Side-chain swaps in a nanobody against a DUF4352 protein

The target, a DUF4352 domain-containing protein from Arthrobacter, presents a site where exposed hydrophobic side chains lie among carboxylates, on loops and short helices. A binder has to cover the greasy part without leaving the nearby acids buried and unpaired. All structures and binding effects described here come from computation, and none has been measured in the laboratory.

Target sequence: MGELAGIRDANGEYLVTFVVNDIVVDIPCTEQFAEPPENGHFVALDVSVETSPNMLDSDLIQQFSMSSYTFQAIGPDGVTSNAGADSVATLFCLEDSLLLPTDIGPGEKANGLVLLDVASPSGILIYQDFWTGSAWEYAY

Starting nanobody: EVQLVESGGGLVQAGGSLRLSCAASGSTFNIYEVGWYRQAPGKQRVVVASITDAGYILYSNSVKGRFTISRDNAKNTVYLQMNSLKPEDTAVYYCWLKKYDGVRYWGQGTQVTVSS

The predicted pose of the binder on its target:
């Protein structure tokens, strides 16, 4: 957490960079019709993303996506959640202007929250990029 | 702007089936996500199902295995197939859609009543 992560082309140039700046366990919802978490705990990742204007040139990645369905959660005893890190409850907890844009194209900068619904208040979150299959782990 | 109109609600006996439709009109490009939520009398709204433009589907635990969401992009229509209906499924069902810019649009609702 706080470390620069990224996807590089064959020349070592970044196509995407991102930083998980903070992780907030049991974040309170802001929306009128918010539902309680279905899996147990809302967890929000504060993320900054920057994509290269040349991102599409490499054929490695067409867009950057980071949302609840790109995560897996592992509890403190190594137990993988059967429900993963998503649920319908994440869809209406936070005002959309607070959320990271779902799909980020070339030459963009974006900041926002990624909201998860996980079984345990602590453990390891695994982000996996759909296009490249690369994965990053975040203790929470 | 986008307008959403739900149809297909009605009265059905427990164990029965209904298919809801939600037709979208207006500026229907750049749609990221469509879904259904329901509200029973005196209860809080709850999300039932969603589907993204890439085909990623979520269901609430209460309907998983019984309900199926689908979309027909050529008709700008989203469907909810509801099987094995229970009295607890009685509610007004609303559709929504969300564009990539985050703007959401809401339908007017269709009543579903499941008798025991």
């Amino acid at each position: 957490m706080g470390e620069l992560a990224g996807i590089r082309d064959a020349n070592g140039e970044y196509l995407v960079t991102f930083v998980v700046n903070d992780i907030v366990v049991d974040i309170p919802c802001t929306e009128q019709f918010a539902e309680p978490p279905e899996n147990g705990h809302f967890v929000a990742l504060d993320v900054s993303v920057e994509t290269s204007p040349n991102m599409l040139d490499s054929d490695l990645i067409q867009q950057f996506s980071m949302s609840s369905y790109t995560f897996q959660a592992i509890g403190p005893d190594g137990v993988t959640s059967n429900a993963g890190a998503d649920s319908v409850a994440t869809l209406f907890c936070l005002e959309d202007s607070l959320l990271l844009p779902t799909d980020i194209g070339p030459g963009e900068k974006a900041n926002g929250l990624v909201l998860l619904d996980v079984a345990s208040p602590s453990g390891i979150l695994i982000y996996q990029d759909f296009w490249t299959g690369s994965a990053w782990e975040y203790a929470y | 702007e986008v307008q959403l109109v739900e149809s297909g609600g009605g009265l059905v006996q427990a164990g029965g089936s209904l298919r809801l439709s939600c037709a979208a009109s207006g500026s229907t490009f750049n749609i990221y996500e469509v879904g259904w939520y329901r509200q029973a009398p005196g209860k809080q709204r709850v999300v039932v199902a969603s589907i993204t433009d890439a085909g990623y589907i979520l269901y609430s635990n209460s309907v998983k295995g019984r309900f199926t969401i689908s979309r027909d992009n050529a008709k700008n229509t989203v469907y909810l197939q509801m099987n094995s209906l229970k009295p607890e499924d009685t509610a007004v069902y609303y559709c929504w859609l969300k564009k990539y810019d985050g703007v959401r649009y809401w339908g007017q609702g269709t009543q579903v009543t499941v008798s025991s």

Residues are numbered sequentially along each chain, not by an antibody scheme. In the starting model, the nanobody's Val47, Leu58, Trp96 and Trp106 together cover the target's Val88, Leu91 and Phe92, while its Lys98 and Arg104 pair with the target's Asp96. Each mutant is made from, and compared with, the best design so far, called the template.

The first mutant combines S50N in CDR2 with W96Y in CDR3 and gives a predicted loss. In the template, Ser50 only grazes the target's Leu91, while Trp96 lies against Leu91 and Phe92. The mutant has no reliable bound model. A smaller, more polar ring may cover this hydrophobic pair less well, but the two swaps cannot be separated.

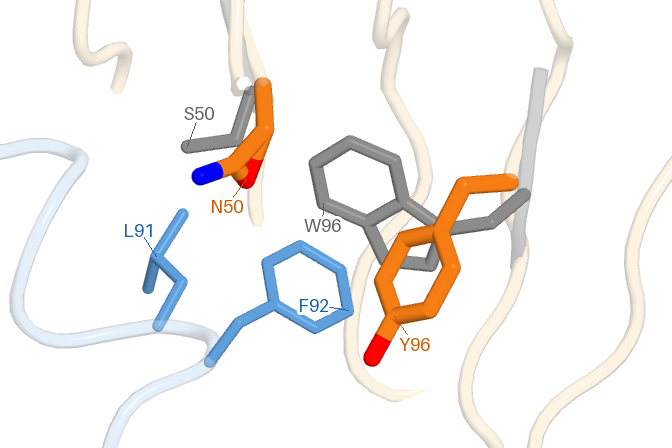
S50N and W96Y overlaid on the template's pose near target Leu91 and Phe92, with old side chains gray, new ones orange and target residues blue. Dashes in these pictures mark polar contacts in a single prediction; the description keeps to bonds found in a majority of the models.

Y59V, in CDR2, brings a large predicted gain and becomes the template. Tyrosine and valine alike only brush the target's Glu38 and Val88. The new contacts arise next door, where the nanobody's Ser60 hydrogen-bonds to Glu38 and its Asn61 packs against the same residue. Removing the bulky ring may let this stretch settle closer to the target.

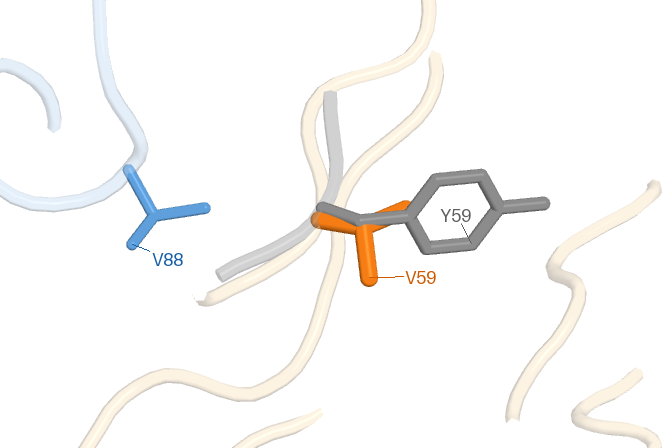
Y59V beside target Val88.

L58I, also in CDR2, causes a large predicted loss. Leu58 nests among the target's Tyr69, Asp86, Ser87, Val88 and Leu91, and with isoleucine the placement of the nanobody becomes uncertain. The two side chains are isomers, so shape is the likely cause: isoleucine branches closer to the backbone and may not fit the same hollow.

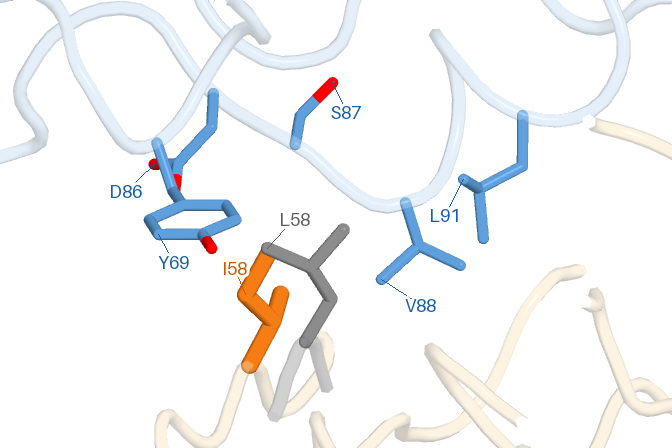
L58I among target Tyr69, Asp86, Ser87, Val88 and Leu91.

The CDR3 pair K98I and R104T also produces a large predicted loss. Both original residues form salt bridges with the target's Asp96, and Arg104 additionally packs on Phe92 and hydrogen-bonds to the backbone of Leu91. No dependable complex emerges, plausibly because Asp96 loses both positive partners, though either swap could be responsible.

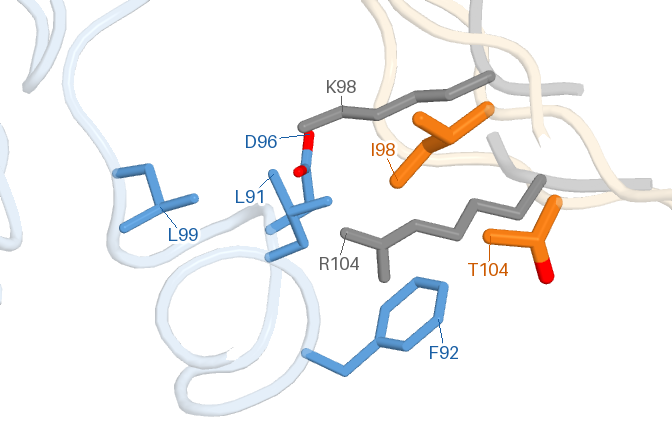
K98I and R104T overlaid on the template's pose near target Leu91, Phe92 and Asp96.

Combining E33M in CDR1 with S50I in CDR2 leads to a large predicted loss. The nanobody's Glu33 makes only marginal contact with the target's Tyr69 and Leu91, and Ser50 with Leu91. Greasier side chains might seem suited to such neighbors, yet the mutant finds no convincing pose. The old contacts are too slight to explain this.

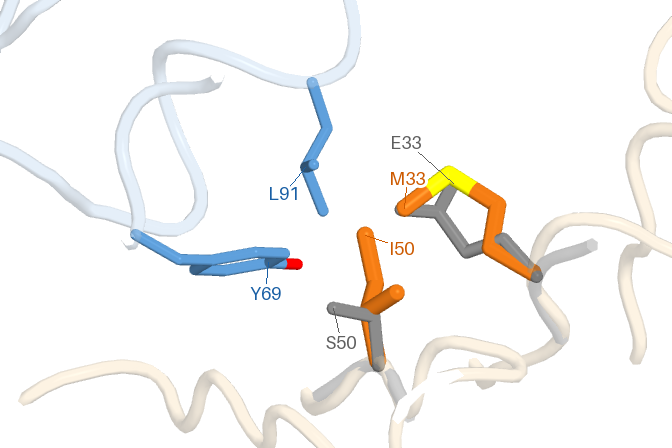
E33M and S50I overlaid on the template's pose near target Tyr69 and Leu91.

Y56D in CDR2 together with G102L in CDR3 gives a large predicted loss. Tyr56 rests on the target's Tyr69, and Gly102 just reaches Asp96. The mutant cannot be placed with confidence. An added carboxylate may be repelled by this acidic surface, and leucine may crowd a spot that suits glycine, but neither effect is isolated.

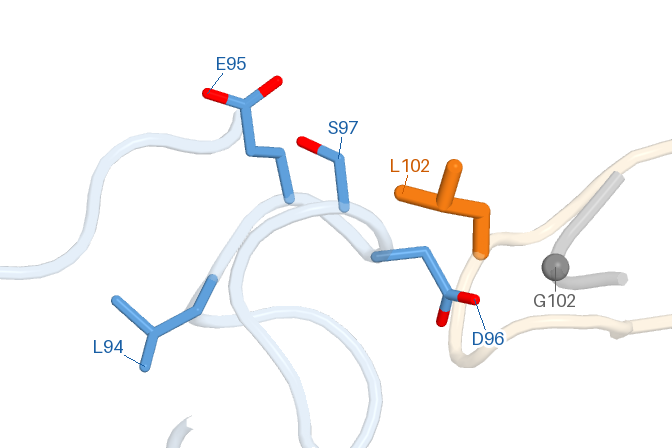
G102L overlaid on the template's pose near target Leu94, Glu95, Asp96 and Ser97.

For Y56V alone, the result is a large predicted loss. The template's ring packs against the target's Tyr69, whereas the valine mutant lacks a trustworthy pose. Hydrophobicity is evidently not enough here, and a short side chain branched at the backbone may meet Tyr69 poorly.

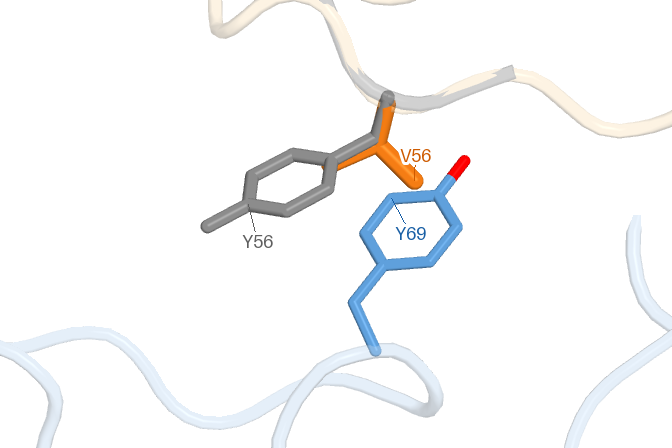
Y56V overlaid on the template's pose beside target Tyr69.

K98N carries a large predicted loss on its own. It removes the lysine that forms a salt bridge with the target's Asp96, and no well-defined complex remains. Asparagine is shorter and neutral, so the position appears to need reach and positive charge, even with the nanobody's Arg104 still present.

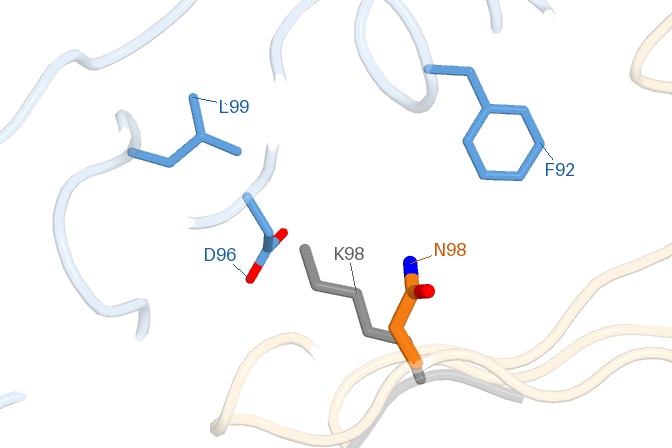
K98N overlaid on the template's pose near target Phe92, Asp96 and Leu99.

Y56N in CDR2 with Y100K in CDR3 yields a predicted gain, and this mutant takes over as the template. Asn56 keeps the packing on the target's Tyr69, so a ring is not required there. Lys100 replaces a hydrogen bond to the target's Asp103 with a salt bridge, a natural match for a carboxylate. Elsewhere, the nanobody's Gln44 gains packing on target Phe33, its Val47 loses packing on Glu35, and its Asp53 comes unfavorably close to Asp103. The salt bridge may drive the gain, but neither swap is tested alone.

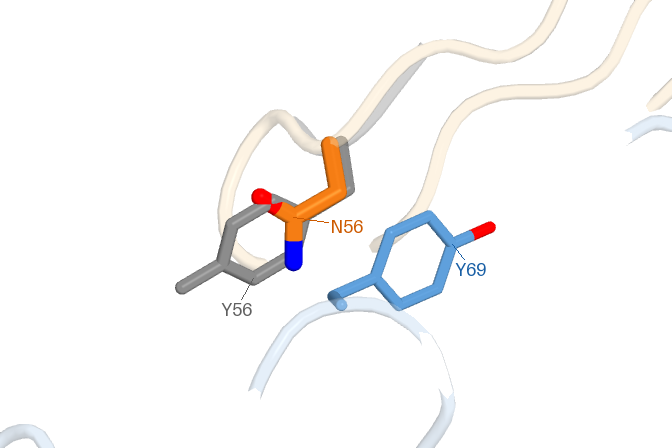
Y56N beside target Tyr69.

S50I by itself results in a large predicted loss. Ser50 lightly touches the target's Tyr69 and Leu91, and the isoleucine mutant has no credible pose. A residue with so little contact may still occupy a space too tight for anything larger.

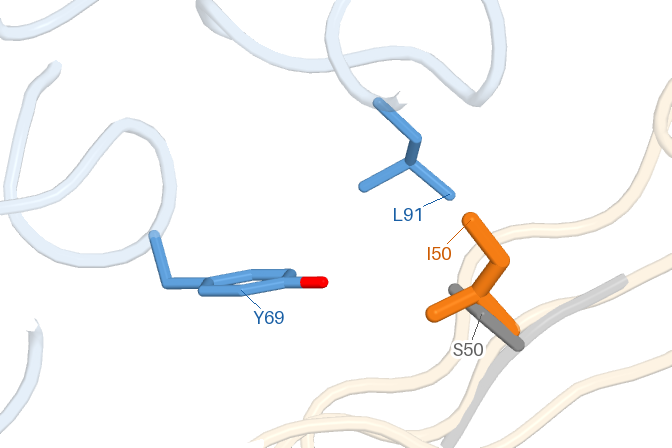
S50I overlaid on the template's pose near target Tyr69 and Leu91.

With E33K, the charge reversal comes with a large predicted loss. The nanobody's Glu33 only skims the target's Tyr69 and Leu91, yet lysine leaves the binding mode unresolved. The contacts offer no explanation, although the result shows that adding positive charge is not a general recipe for this acidic target.

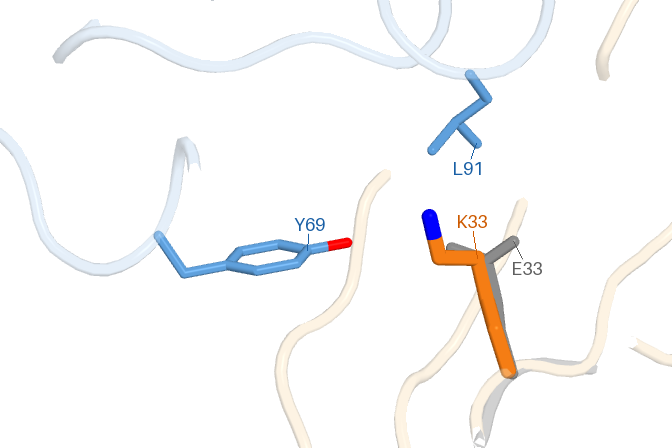
E33K overlaid on the template's pose near target Tyr69 and Leu91.

Y32H, in CDR1, registers a predicted loss. Histidine keeps the tyrosine's packing on the target's Thr102 and even adds a hydrogen bond to it, so the contacts do not account for the outcome. One possibility is that the larger ring is worth more than a hydrogen bond that must compete with water.

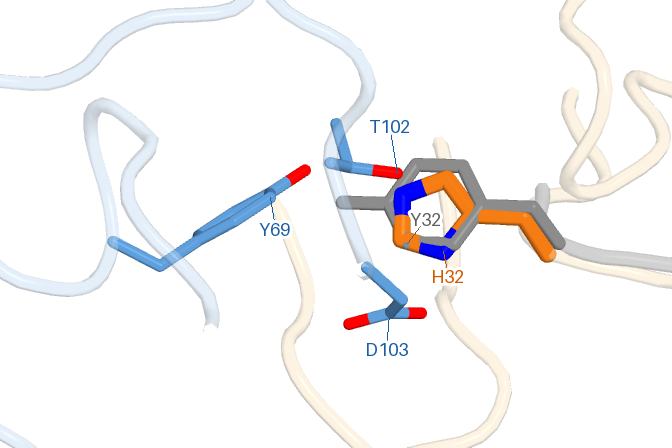
Y32H near target Tyr69, Thr102 and Asp103.

R104Y, in CDR3, delivers a predicted gain and is carried forward as the template. Tyrosine keeps the packing on the target's Phe92 but gives up the salt bridge to Asp96 and the hydrogen bond to the Leu91 backbone. The nanobody's Gln44 also loses its packing on Phe33. The gain despite fewer contacts suggests that an aromatic ring suits Phe92 better, while Lys98 suffices for Asp96.

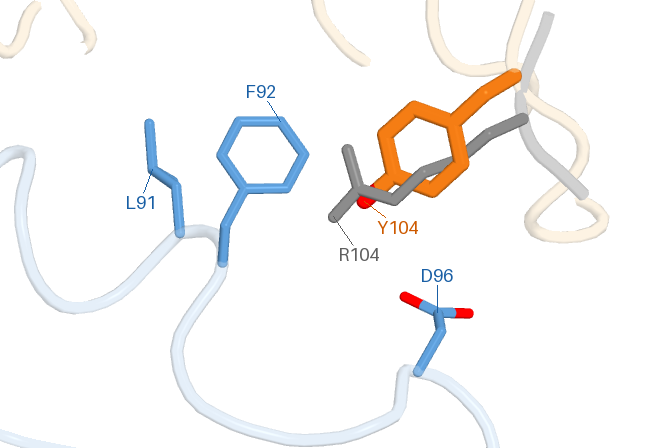
R104Y near target Leu91, Phe92 and Asp96.

Pairing E33I with Y104F incurs a large predicted loss. The swaps replace the glutamate that skims the target's Tyr69 and Leu91 and strip the hydroxyl from the ring lying on Phe92. The mutant has no reliable pose. Since the other mutants that replace the nanobody's Glu33 also lose, this is weak evidence against phenylalanine.

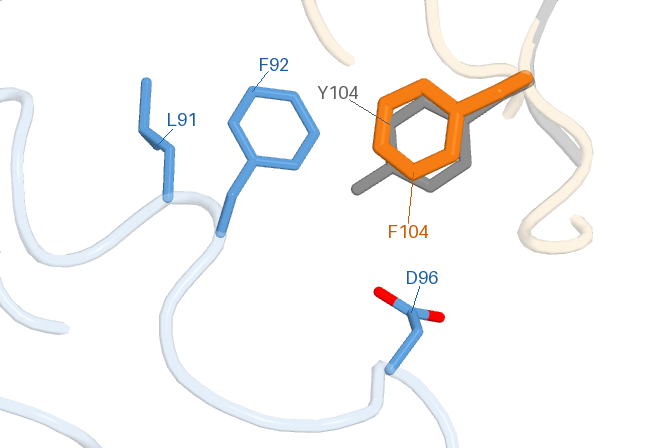
Y104F overlaid on the template's pose near target Leu91, Phe92 and Asp96.

S50Y with L58F, both in CDR2, shows a large predicted loss. Two rings replace the small serine and the closely fitted leucine, both of which face the target's Tyr69 and Leu91. The complex becomes uncertain, probably through crowding, though the share of each swap is unknown.

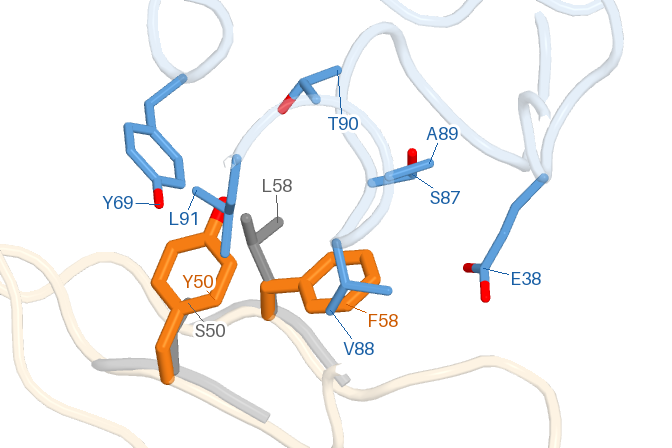
S50Y and L58F overlaid on the template's pose near target Tyr69, Ser87, Val88 and Leu91.

S50W with Y104H likewise ends in a large predicted loss. Tryptophan adds considerable bulk beside the target's Tyr69 and Leu91, histidine offers Phe92 a smaller and more polar ring, and no convincing pose results. Every mutant that enlarges Ser50 loses, so histidine cannot be judged separately.

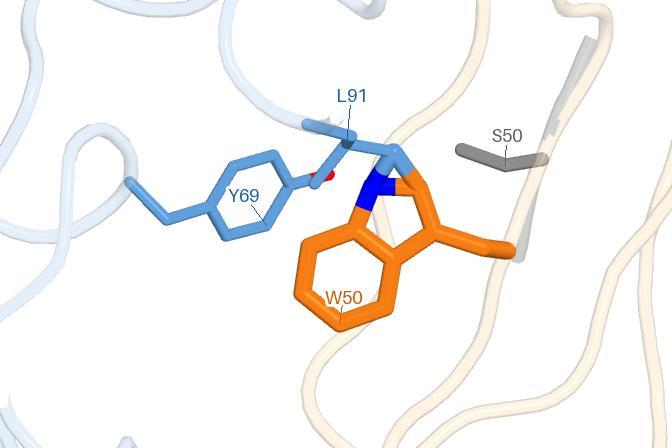
S50W near target Tyr69 and Leu91.

L58I, repeated on the current template, again gives a large predicted loss. Instead of leucine's contacts with the target's Tyr69, Asp86, Ser87, Val88 and Leu91, isoleucine packs on Gln62. The modelled nanobody has thus shifted, consistent with a hollow that is selective for leucine's shape.

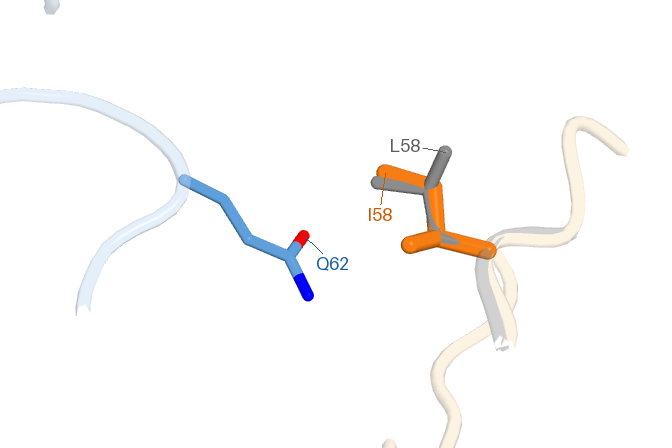
L58I beside target Gln62, with the template overlaid on the mutant's pose.

The best design overall carries Y56N, Y59V, Y100K and R104Y. It shows a large predicted gain over the start, and its interface is modelled with confidence, although the Lys100 salt bridge no longer appears among its contacts.

Final nanobody: EVQLVESGGGLVQAGGSLRLSCAASGSTFNIYEVGWYRQAPGKQRVVVASITDAGNILVSNSVKGRFTISRDNAKNTVYLQMNSLKPEDTAVYYCWLKKKDGVYYWGQGTQVTVSS

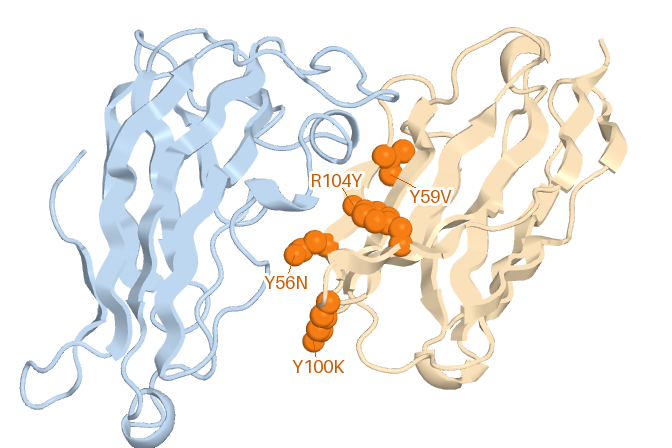
The final complex, with the target pale blue, the nanobody pale orange and side chains that differ from the start as orange spheres.

The predictions favor a binder that covers the target's Val88, Leu91 and Phe92 with well-fitted hydrophobic side chains and pairs Asp96 with a positive charge. In this nanobody, that means leucine at 58, tyrosine rather than arginine at 104 and lysine at 98, supported by Val47, Trp96 and Trp106, whose individual roles are not isolated. At the rim, they favor valine over tyrosine at 59, with Ser60 and Asn61 meeting the target's Glu38, and tyrosine over histidine at 32 against Thr102. Asn56 facing Tyr69 and Lys100 near Asp103 are favored as a pair. The changes to avoid are isoleucine at 58, valine at 56, a neutral residue at 98, added bulk at 50 and replacement of the nanobody's Glu33, the last two despite how little those positions touch the target.